# Shaping a nanobody against a bacterial ferredoxin

The target is a bacterial 2Fe-2S ferredoxin, a small iron-sulfur protein of a family known for carrying electrons.

Target sequence: MAEFKHVFVCVQDRPPGHPQGSCAQRGSREVFQAFMEKIQTDPQLFMTTVITPTGCMNACMMGPVVVVYPDGVWYGQVKPEDVDEIVEKHLKGGEPVERLVISKGKPPGMF

Starting nanobody sequence: QVQLQESGGGLVQAGGSLRLSCAASGNTSGIINMGWYRQAPGKEREFVAAININGNTLYADSVKGRFTISRDNAKNTVYLQMNSLKPEDTAVYYCASDSFKYWGQGTQVTVSS

Folding the sequences together gives this model.
């Protein structure tokens, strides 16, 4: 079983009115903070997970975007409230949270 | 294959300090997270401190402010600086890596009153 997971959270910030928008405007910094709180309160999760904030991964229109590797699972429209479910089902349990998945195995297309 | 080797344990009086080292050898290019655990006689192994490749650290509440974890990536070594030691810190200290796949053999720390 793949035990280690690297979670990338898009925190790209852009001016209001930008055609693509930005994950930060959609609340992604709060999503990032929620993931960080999870690993900072659970030593087992800390040892199996790294959370990295990123710039645009070319999917901000579907943001906030979260990507989990090595699984290759891309999540969209992630809210801070979804973080517990992603941690428990996917990061600990190995099962993607399907309602939030926008792509598996590759980055999402432009549509 | 990774081997972890702890060193730096010993006997110290309460209030004293020790520095533990955990050196990783073998195929170490993929090591991302390293941590320290301890086990006192008759107790379960418990978390002490961890550090990841991004430099984030985590400490058990019982050691915050007294213990400091650091890593030297060039040497593939993680250190645990233990200050203000107490008798309840007496245990075998183990280092672990990457989802607990690799463990060292342990080093004894004994804190006398």
């Amino acid at each position: 079983m793949a035990e280690f997971k690297h979670v990338f959270v898009c925190v790209q910030d852009r001016p209001p009115g930008h055609p693509q928008g930005s994950c930060a405007q959609r609340g992604s910094r709060e999503v990032f903070q929620a993931f960080m709180e999870k690993i900072q309160t659970d030593p087992q999760l800390f040892m199996t997970t790294v959370i990295t904030p990123t710039g645009c991964m070319n999917a901000c229109m579907m943001g906030p975007v979260v990507v989990v590797y090595p699984d290759g699972v891309w999540y969209g429209q992630v809210k801070p409230e979804d973080v517990d479910e992603i941690v428990e089902k996917h990061l600990k349990g190995g099962e993607p949270v399907e309602r939030l998945v926008i792509s598996k195995g590759k980055p999402p297309g432009m549509f | 294959q990774v081997q972890l080797q702890e060193s730096g344990g010993g006997l110290v009086q309460a209030g004293g300090s020790l520095r533990l080292s955990c050196a990783a050898s073998g195929n170490t290019s993929g090591i991302i997270n390293m941590g320290w655990y301890r086990q006192a006689p008759g107790k379960e192994r418990e978390f002490v401190a961890a550090i990841n490749i991004n430099g984030n650290t985590l400490y058990a509440d019982s050691v915050k402010g007294r213990f400091t974890i650091s890593r030297d990536n060039a040497k593939n070594t993680v250190y645990l600086q233990m200050n203000s030691l107490k008798p309840e810190d007496t245990a075998v200290y183990y280092c672990a890596s990457d989802s607990f796949k690799y463990w060292g053999q342990g080093t004894q720390v004994t804190v006398s009153s």

The site brings together the target's N-terminal segment, a largely helical stretch from Met36 to Thr48, and the strand running from Val50 to Thr52. Residues are numbered sequentially along each chain, not by an antibody scheme. All structures and outcomes here are computed, with a model's score for the interface standing in for a measurement of binding. Each design makes one change to the best design so far and is compared with it.

## The flanks of CDR2 and CDR3

What happens when the binder's Ile51, in CDR2, changes to Val? The isoleucine only grazes the target's Phe46. The design ranks about level with the start, and the change is not kept. Valine is just as distant a neighbor of Phe46, and it probably preserves enough of the branched, nonpolar character of isoleucine to stand in for it.

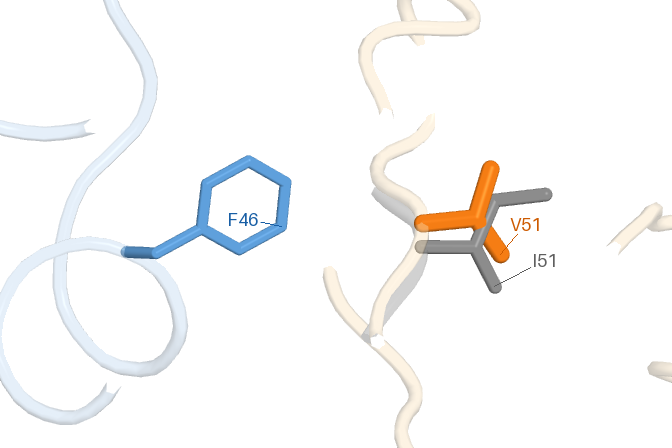
Binder Ile51 to Val beside target Phe46, with the old side chain in gray, the new one in orange and the target's residues in blue. Dashes in these pictures mark polar contacts in a single prediction; the text goes by what most predictions agree on, which may be fewer bonds.

How does the binder respond to changing Ser97 to Trp in CDR3? The serine makes only glancing contact with target Met47. The change is computed to be neutral and is left behind. The large ring finds no lasting partner on the target, which may be why it adds nothing. Elsewhere, binder Ile53 meets target Val50, and binder Ser99 exchanges its backbone-to-backbone hydrogen bond with Met47 for a side-chain bond to that backbone.

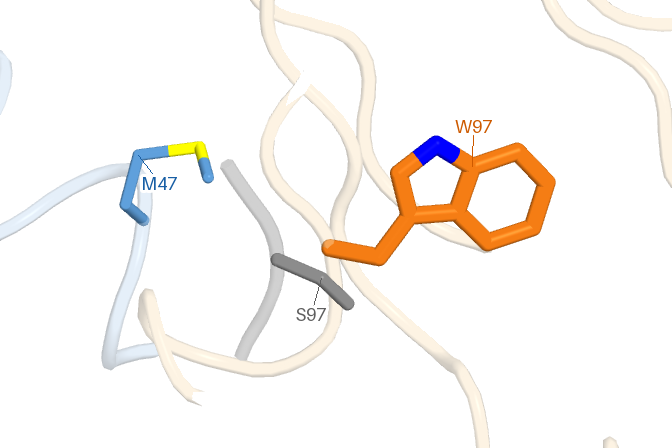
Binder Ser97 to Trp, shown with target Met47.

What comes of changing Thr57 to Tyr in CDR2? This binder residue uses its backbone to hydrogen-bond with target Gln40. The design is superior by the score, and Tyr57 is carried forward. The same bond persists, as suits an interaction that needs no particular side chain. Tyrosine makes no new contact, so the contacts do not explain the gain.

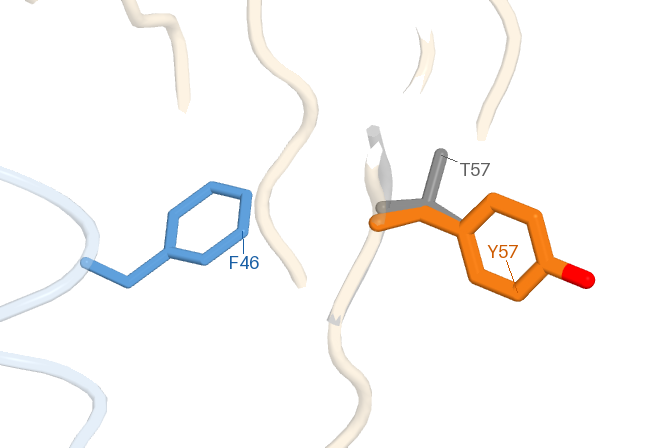
Binder Thr57 to Tyr, shown with target Phe46.

## CDR3 and the surface around Phe46 and Met47

What if the binder's Ser99 changes to Ile? In the best design so far, this CDR3 serine hydrogen-bonds to the backbone of target Phe4, while its own backbone pairs with that of target Met47. The design ranks far lower, and the model can no longer place the binder with confidence. A branched side chain may be too bulky where the two backbones come so close.

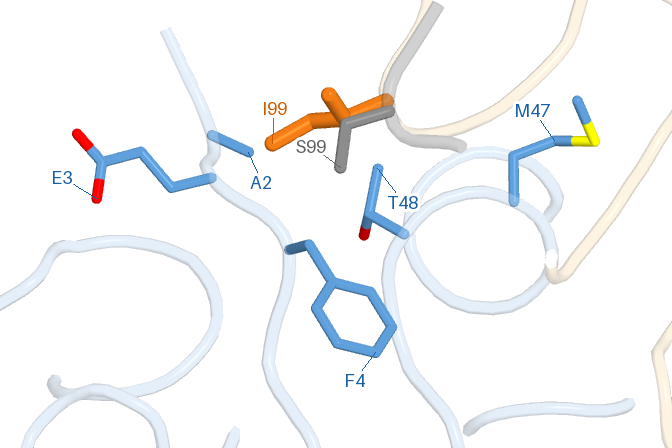
Binder Ser99 to Ile, with target Ala2, Glu3, Phe4, Met47 and Thr48.

And what if Ser99 changes to Phe? A flat ring now replaces the binder side chain that bonds to the backbone of target Phe4. This is computed to be strongly unfavorable, so serine stays. No reliable arrangement of the complex emerges, suggesting that the ring has no more room than isoleucine does.

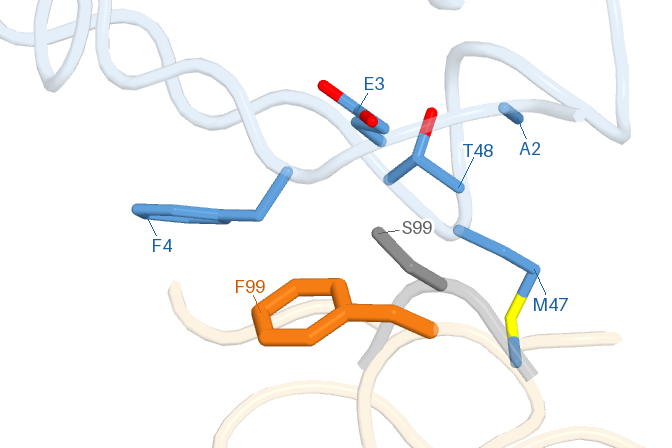
Binder Ser99 to Phe, with target Ala2, Glu3, Phe4, Met47 and Thr48.

What is the effect of changing Met34 to Ala in CDR1? The binder's methionine lies at the fringe of target Met47. The two designs are about equal by the score, and methionine is retained. Alanine remains a marginal contact, while the neighboring binder Asn33 loses its hydrogen bond to the backbone of target Phe46. Neither that bond nor the long side chain appears essential to the predicted interface.

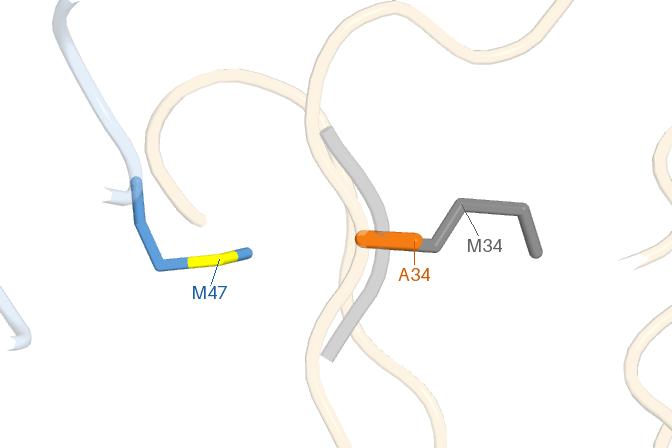
Binder Met34 to Ala, shown with target Met47.

How does a change from Ala50 to Thr fare? This small binder residue, at the start of CDR2, rests against the target's Phe46. The design is far inferior by the score and is dropped. Its binding position becomes uncertain, perhaps because threonine's added methyl and hydroxyl crowd the target's ring.

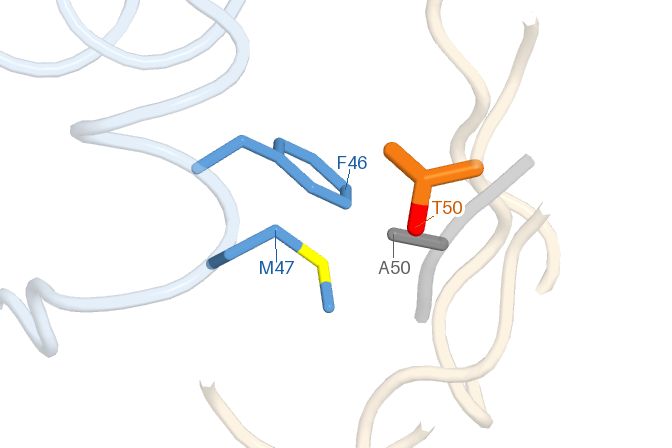
Binder Ala50 to Thr, with target Phe46 and Met47.

What about changing Ala50 to Val? Valine resembles threonine in shape but offers a wholly nonpolar replacement for the binder methyl that touches target Phe46. The design ranks much lower, and alanine remains. Again the model finds no convincing fit. Since polar and nonpolar branches fare alike, size or branching is the likelier problem.

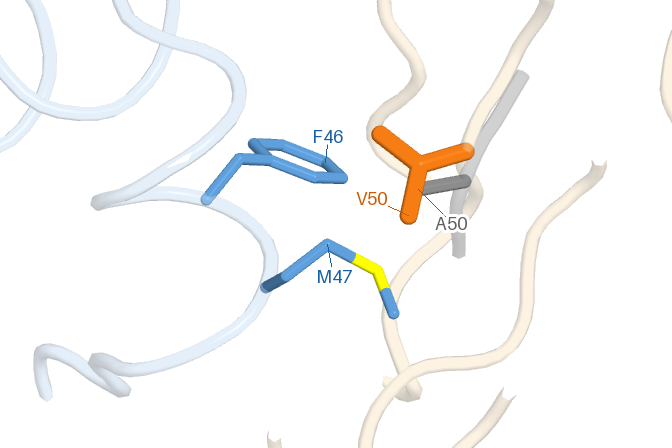
Binder Ala50 to Val, with target Phe46 and Met47.

Back in CDR3, what follows from changing Ser99 to Tyr? Like the binder's serine, which bonds to the backbone of target Phe4, tyrosine has a hydroxyl, though at the far end of a ring. The change is computed to be highly unfavorable and is discarded. The complex has no dependable geometry, and a hydroxyl evidently cannot make up for so much bulk.

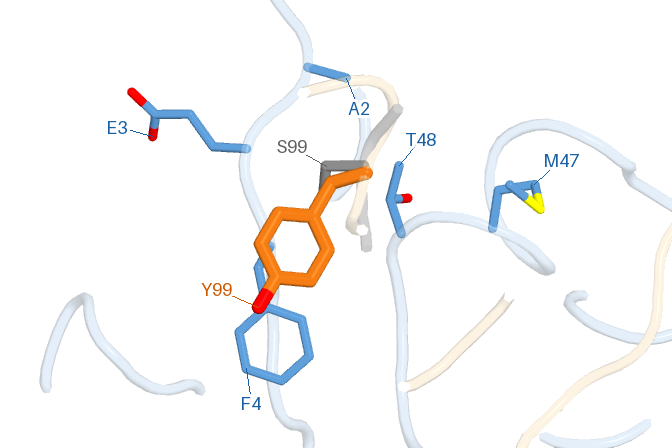
Binder Ser99 to Tyr, with target Ala2, Glu3, Phe4, Met47 and Thr48.

## Facing the target's N-terminal segment

What happens when the binder's Ile32 changes to Tyr? This CDR1 isoleucine lies against target Phe4 and Val50. The design ranks higher and becomes the best design so far, carrying both Tyr32 and Tyr57. Tyrosine keeps both partners and also reaches target His6, although binder Phe100 loses touch with target Gln44. A broad aromatic side chain probably covers this patch, with its two rings, better than isoleucine can.

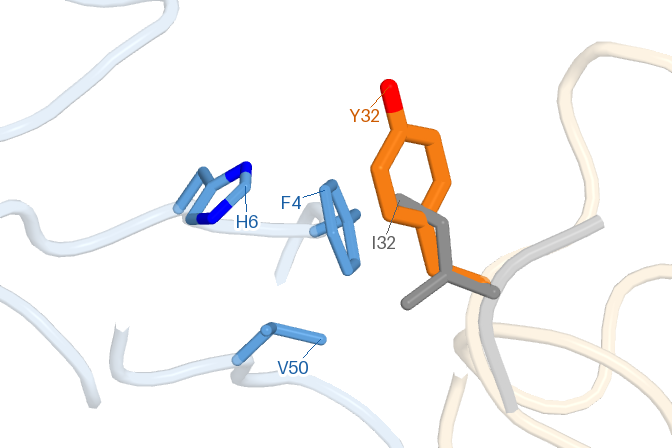
Binder Ile32 to Tyr, with target Phe4, His6 and Val50.

Where does changing Ser99 to Ala leave the design? The change removes the binder hydroxyl that bonds to the backbone of target Phe4. The ranking is essentially unchanged, and serine is kept. Alanine preserves the backbone pairing with target Met47 and touches target Ala2. Binder Phe100 regains target Gln44, while binder Asn56 loses target Met36. Set beside the three larger replacements, this suggests that smallness matters more than the hydroxyl at position 99.

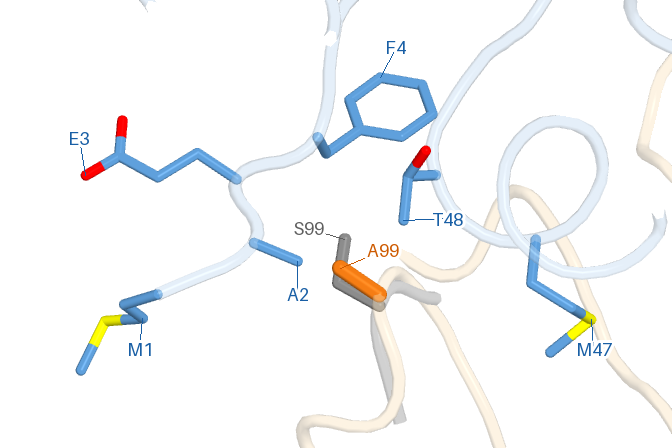
Binder Ser99 to Ala, with target Met1, Ala2, Glu3, Phe4, Met47 and Thr48.

## CDR1 and CDR2 along the target's Phe46 to Thr52

How does the binder take a change from Ile51 to Gln? Its isoleucine is only in faint contact with target Phe46. The design is inferior by the score and is set aside. Glutamine is equally peripheral. Binder Ile53, Ser99 and Phe100 pick up target Val50, Thr48 and Gln44 respectively, while binder Asn56 loses target Met36. Position 51 usually faces a nanobody's core, so a polar residue may support CDR2 less well than isoleucine or valine.

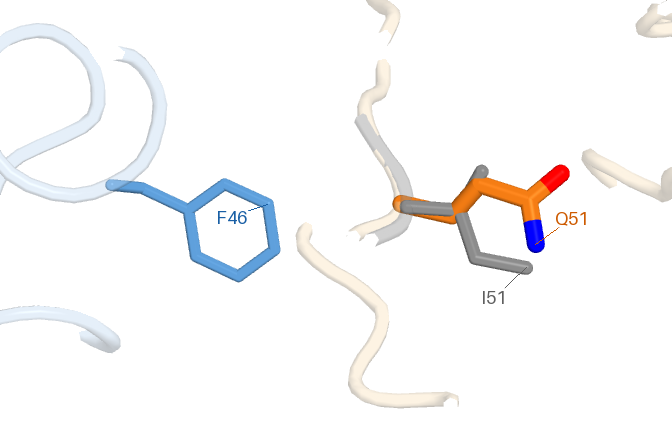
Binder Ile51 to Gln, shown with target Phe46.

What results from changing Asn33 to His in CDR1? The binder's asparagine hydrogen-bonds to the backbone of target Phe46 and leans on target Met47. The change is computed to be unfavorable and is not adopted. Histidine itself is well connected, touching target Phe46, Met47 and Thr49 and bonding to the backbone of each, and binder Phe100 regains target Gln44. However, binder Tyr32 loses target Phe4, binder Asn52 loses Phe46, and binder Asn54 loses its bond to the backbone of target Ile51. The ring seems to win its contacts by displacing its neighbors.

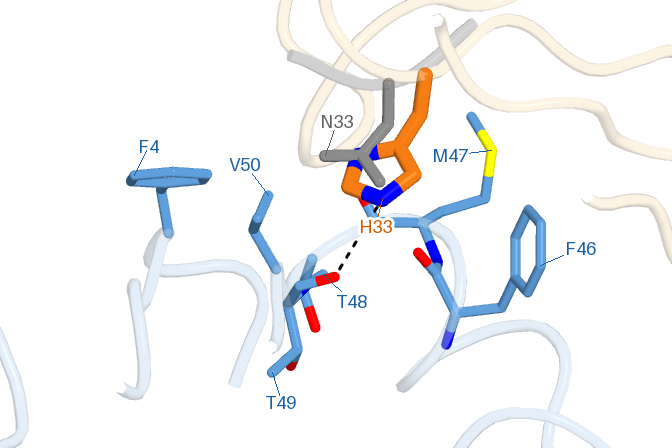
Binder Asn33 to His, with target Phe4, Phe46, Met47, Thr48, Thr49 and Val50.

What does changing Gly35 to Ala do? With no side chain, this binder residue at the end of CDR1 scarcely reaches target Met47. The design ranks far lower, so glycine stays. The new methyl does press against Met47, and binder Phe100 touches target Gln44. But binder Asn54 loses its hydrogen bonds to target Ile51 and Thr52, and binder Asn56 parts from target Met36. Even a methyl may act as a wedge here, shifting CDR2 away from the target.

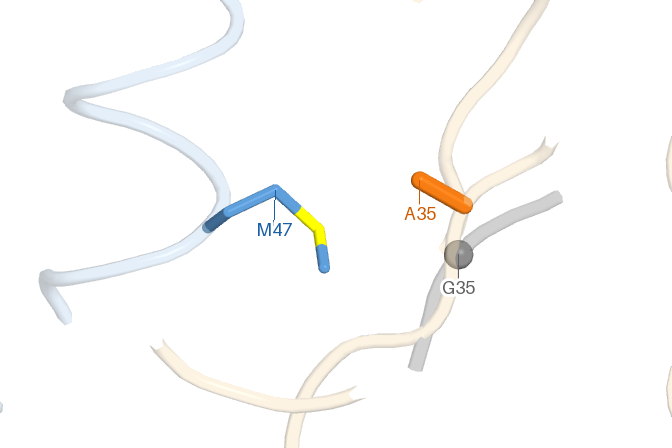
Binder Gly35 to Ala, shown with target Met47.

What about changing Gly35 to Ser? This puts a small polar side chain where the binder's glycine just brushes target Met47. The design is much inferior by the score and is rejected. The model cannot settle on how the proteins meet. Together with alanine, this suggests that Met47 needs the space that glycine leaves open.

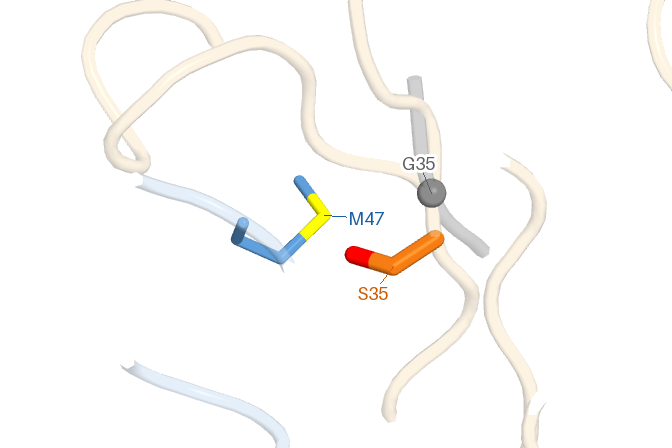
Binder Gly35 to Ser, shown with target Met47.

What happens if the binder's Asn52 changes to Phe? This CDR2 asparagine sits against the ring of target Phe46. The change is computed to be very unfavorable and is not retained. No trustworthy binding position is found. Although two aromatic rings can pack well together, there is probably too little room for another one here.

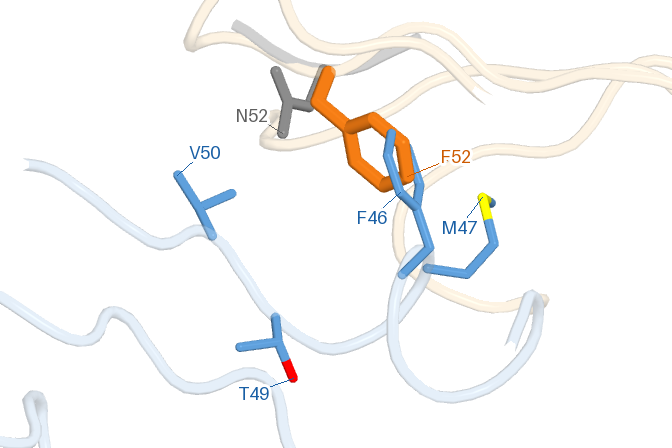
Binder Asn52 to Phe, laid onto the earlier design's pose, with target Phe46, Met47, Thr49 and Val50.

How does lengthening Asn54 to Gln play out? The binder's asparagine, in CDR2, hydrogen-bonds to target Thr52 and to the backbone of target Ile51. The design ranks lower, and asparagine remains. Glutamine keeps the Ile51 bond and touches target Val50, but gives up Thr52. Binder Asn56 also loses target Met36, while binder Phe100 gains target Gln44. The extra carbon likely carries the amide past the spot where it can serve both partners.

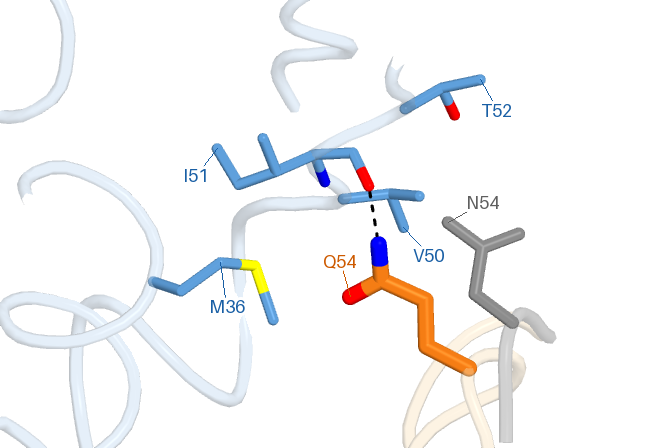
Binder Asn54 to Gln, with target Met36, Val50, Ile51 and Thr52.

What comes of changing Asn33 to Val? Here again, the binder's asparagine bonds to the backbone of target Phe46 and touches target Met47. The design is superior by the score, and Val33 is kept. Valine gives up the hydrogen bond and nestles against both residues. The binder's framework Tyr37 now reaches Met47 as well, though binder Tyr32 loses target Val50. A compact nonpolar side chain seems to suit these hydrophobic partners without the disturbance that histidine brings.

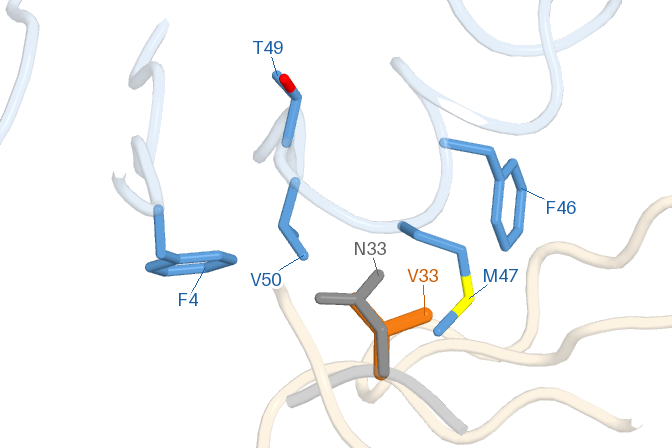
Binder Asn33 to Val, with target Phe4, Phe46, Met47, Thr49 and Val50.

## The assembled interface

The best design overall combines Thr57 to Tyr, Ile32 to Tyr and Asn33 to Val. It ranks far higher than the start, and its interface is predicted with confidence.

Final nanobody sequence: QVQLQESGGGLVQAGGSLRLSCAASGNTSGIYVMGWYRQAPGKEREFVAAININGNYLYADSVKGRFTISRDNAKNTVYLQMNSLKPEDTAVYYCASDSFKYWGQGTQVTVSS

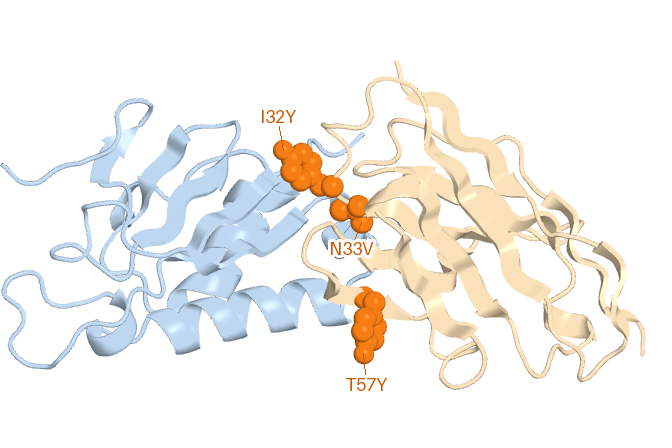
The whole final complex, with the target in pale blue, the binder in pale orange and the side chains that differ from the start as orange spheres.

## What this target wants from a binder

The predictions favor a close fit around the target's Phe46 and Met47. Binder Val33 touches both. Binder Ala50, Asn52, Asn56 and Leu58 surround Phe46, while binder Tyr37 and Phe100 lie against Met47. At the center, the preference is for compact residues: valine at 33, glycine at 35, alanine at 50, asparagine over phenylalanine at 52, and serine or alanine at 99, whose backbone pairs with that of Met47.

Toward the edges, the predictions favor tyrosine at 32, against target Phe4 and His6, and the short amide of Asn54, bonded to target Ile51 and Thr52. They also favor tyrosine at 57, although its bond to target Gln40 comes from the backbone. Binder position 51 does best with a nonpolar residue, either isoleucine or valine.

The changes to avoid, by these predictions, are an added side chain at 35, branching at 50, bulk at 52 or 99, histidine at 33, and glutamine at 51 or 54. A new contact is a poor bargain when it costs the neighboring residues their hold on the target.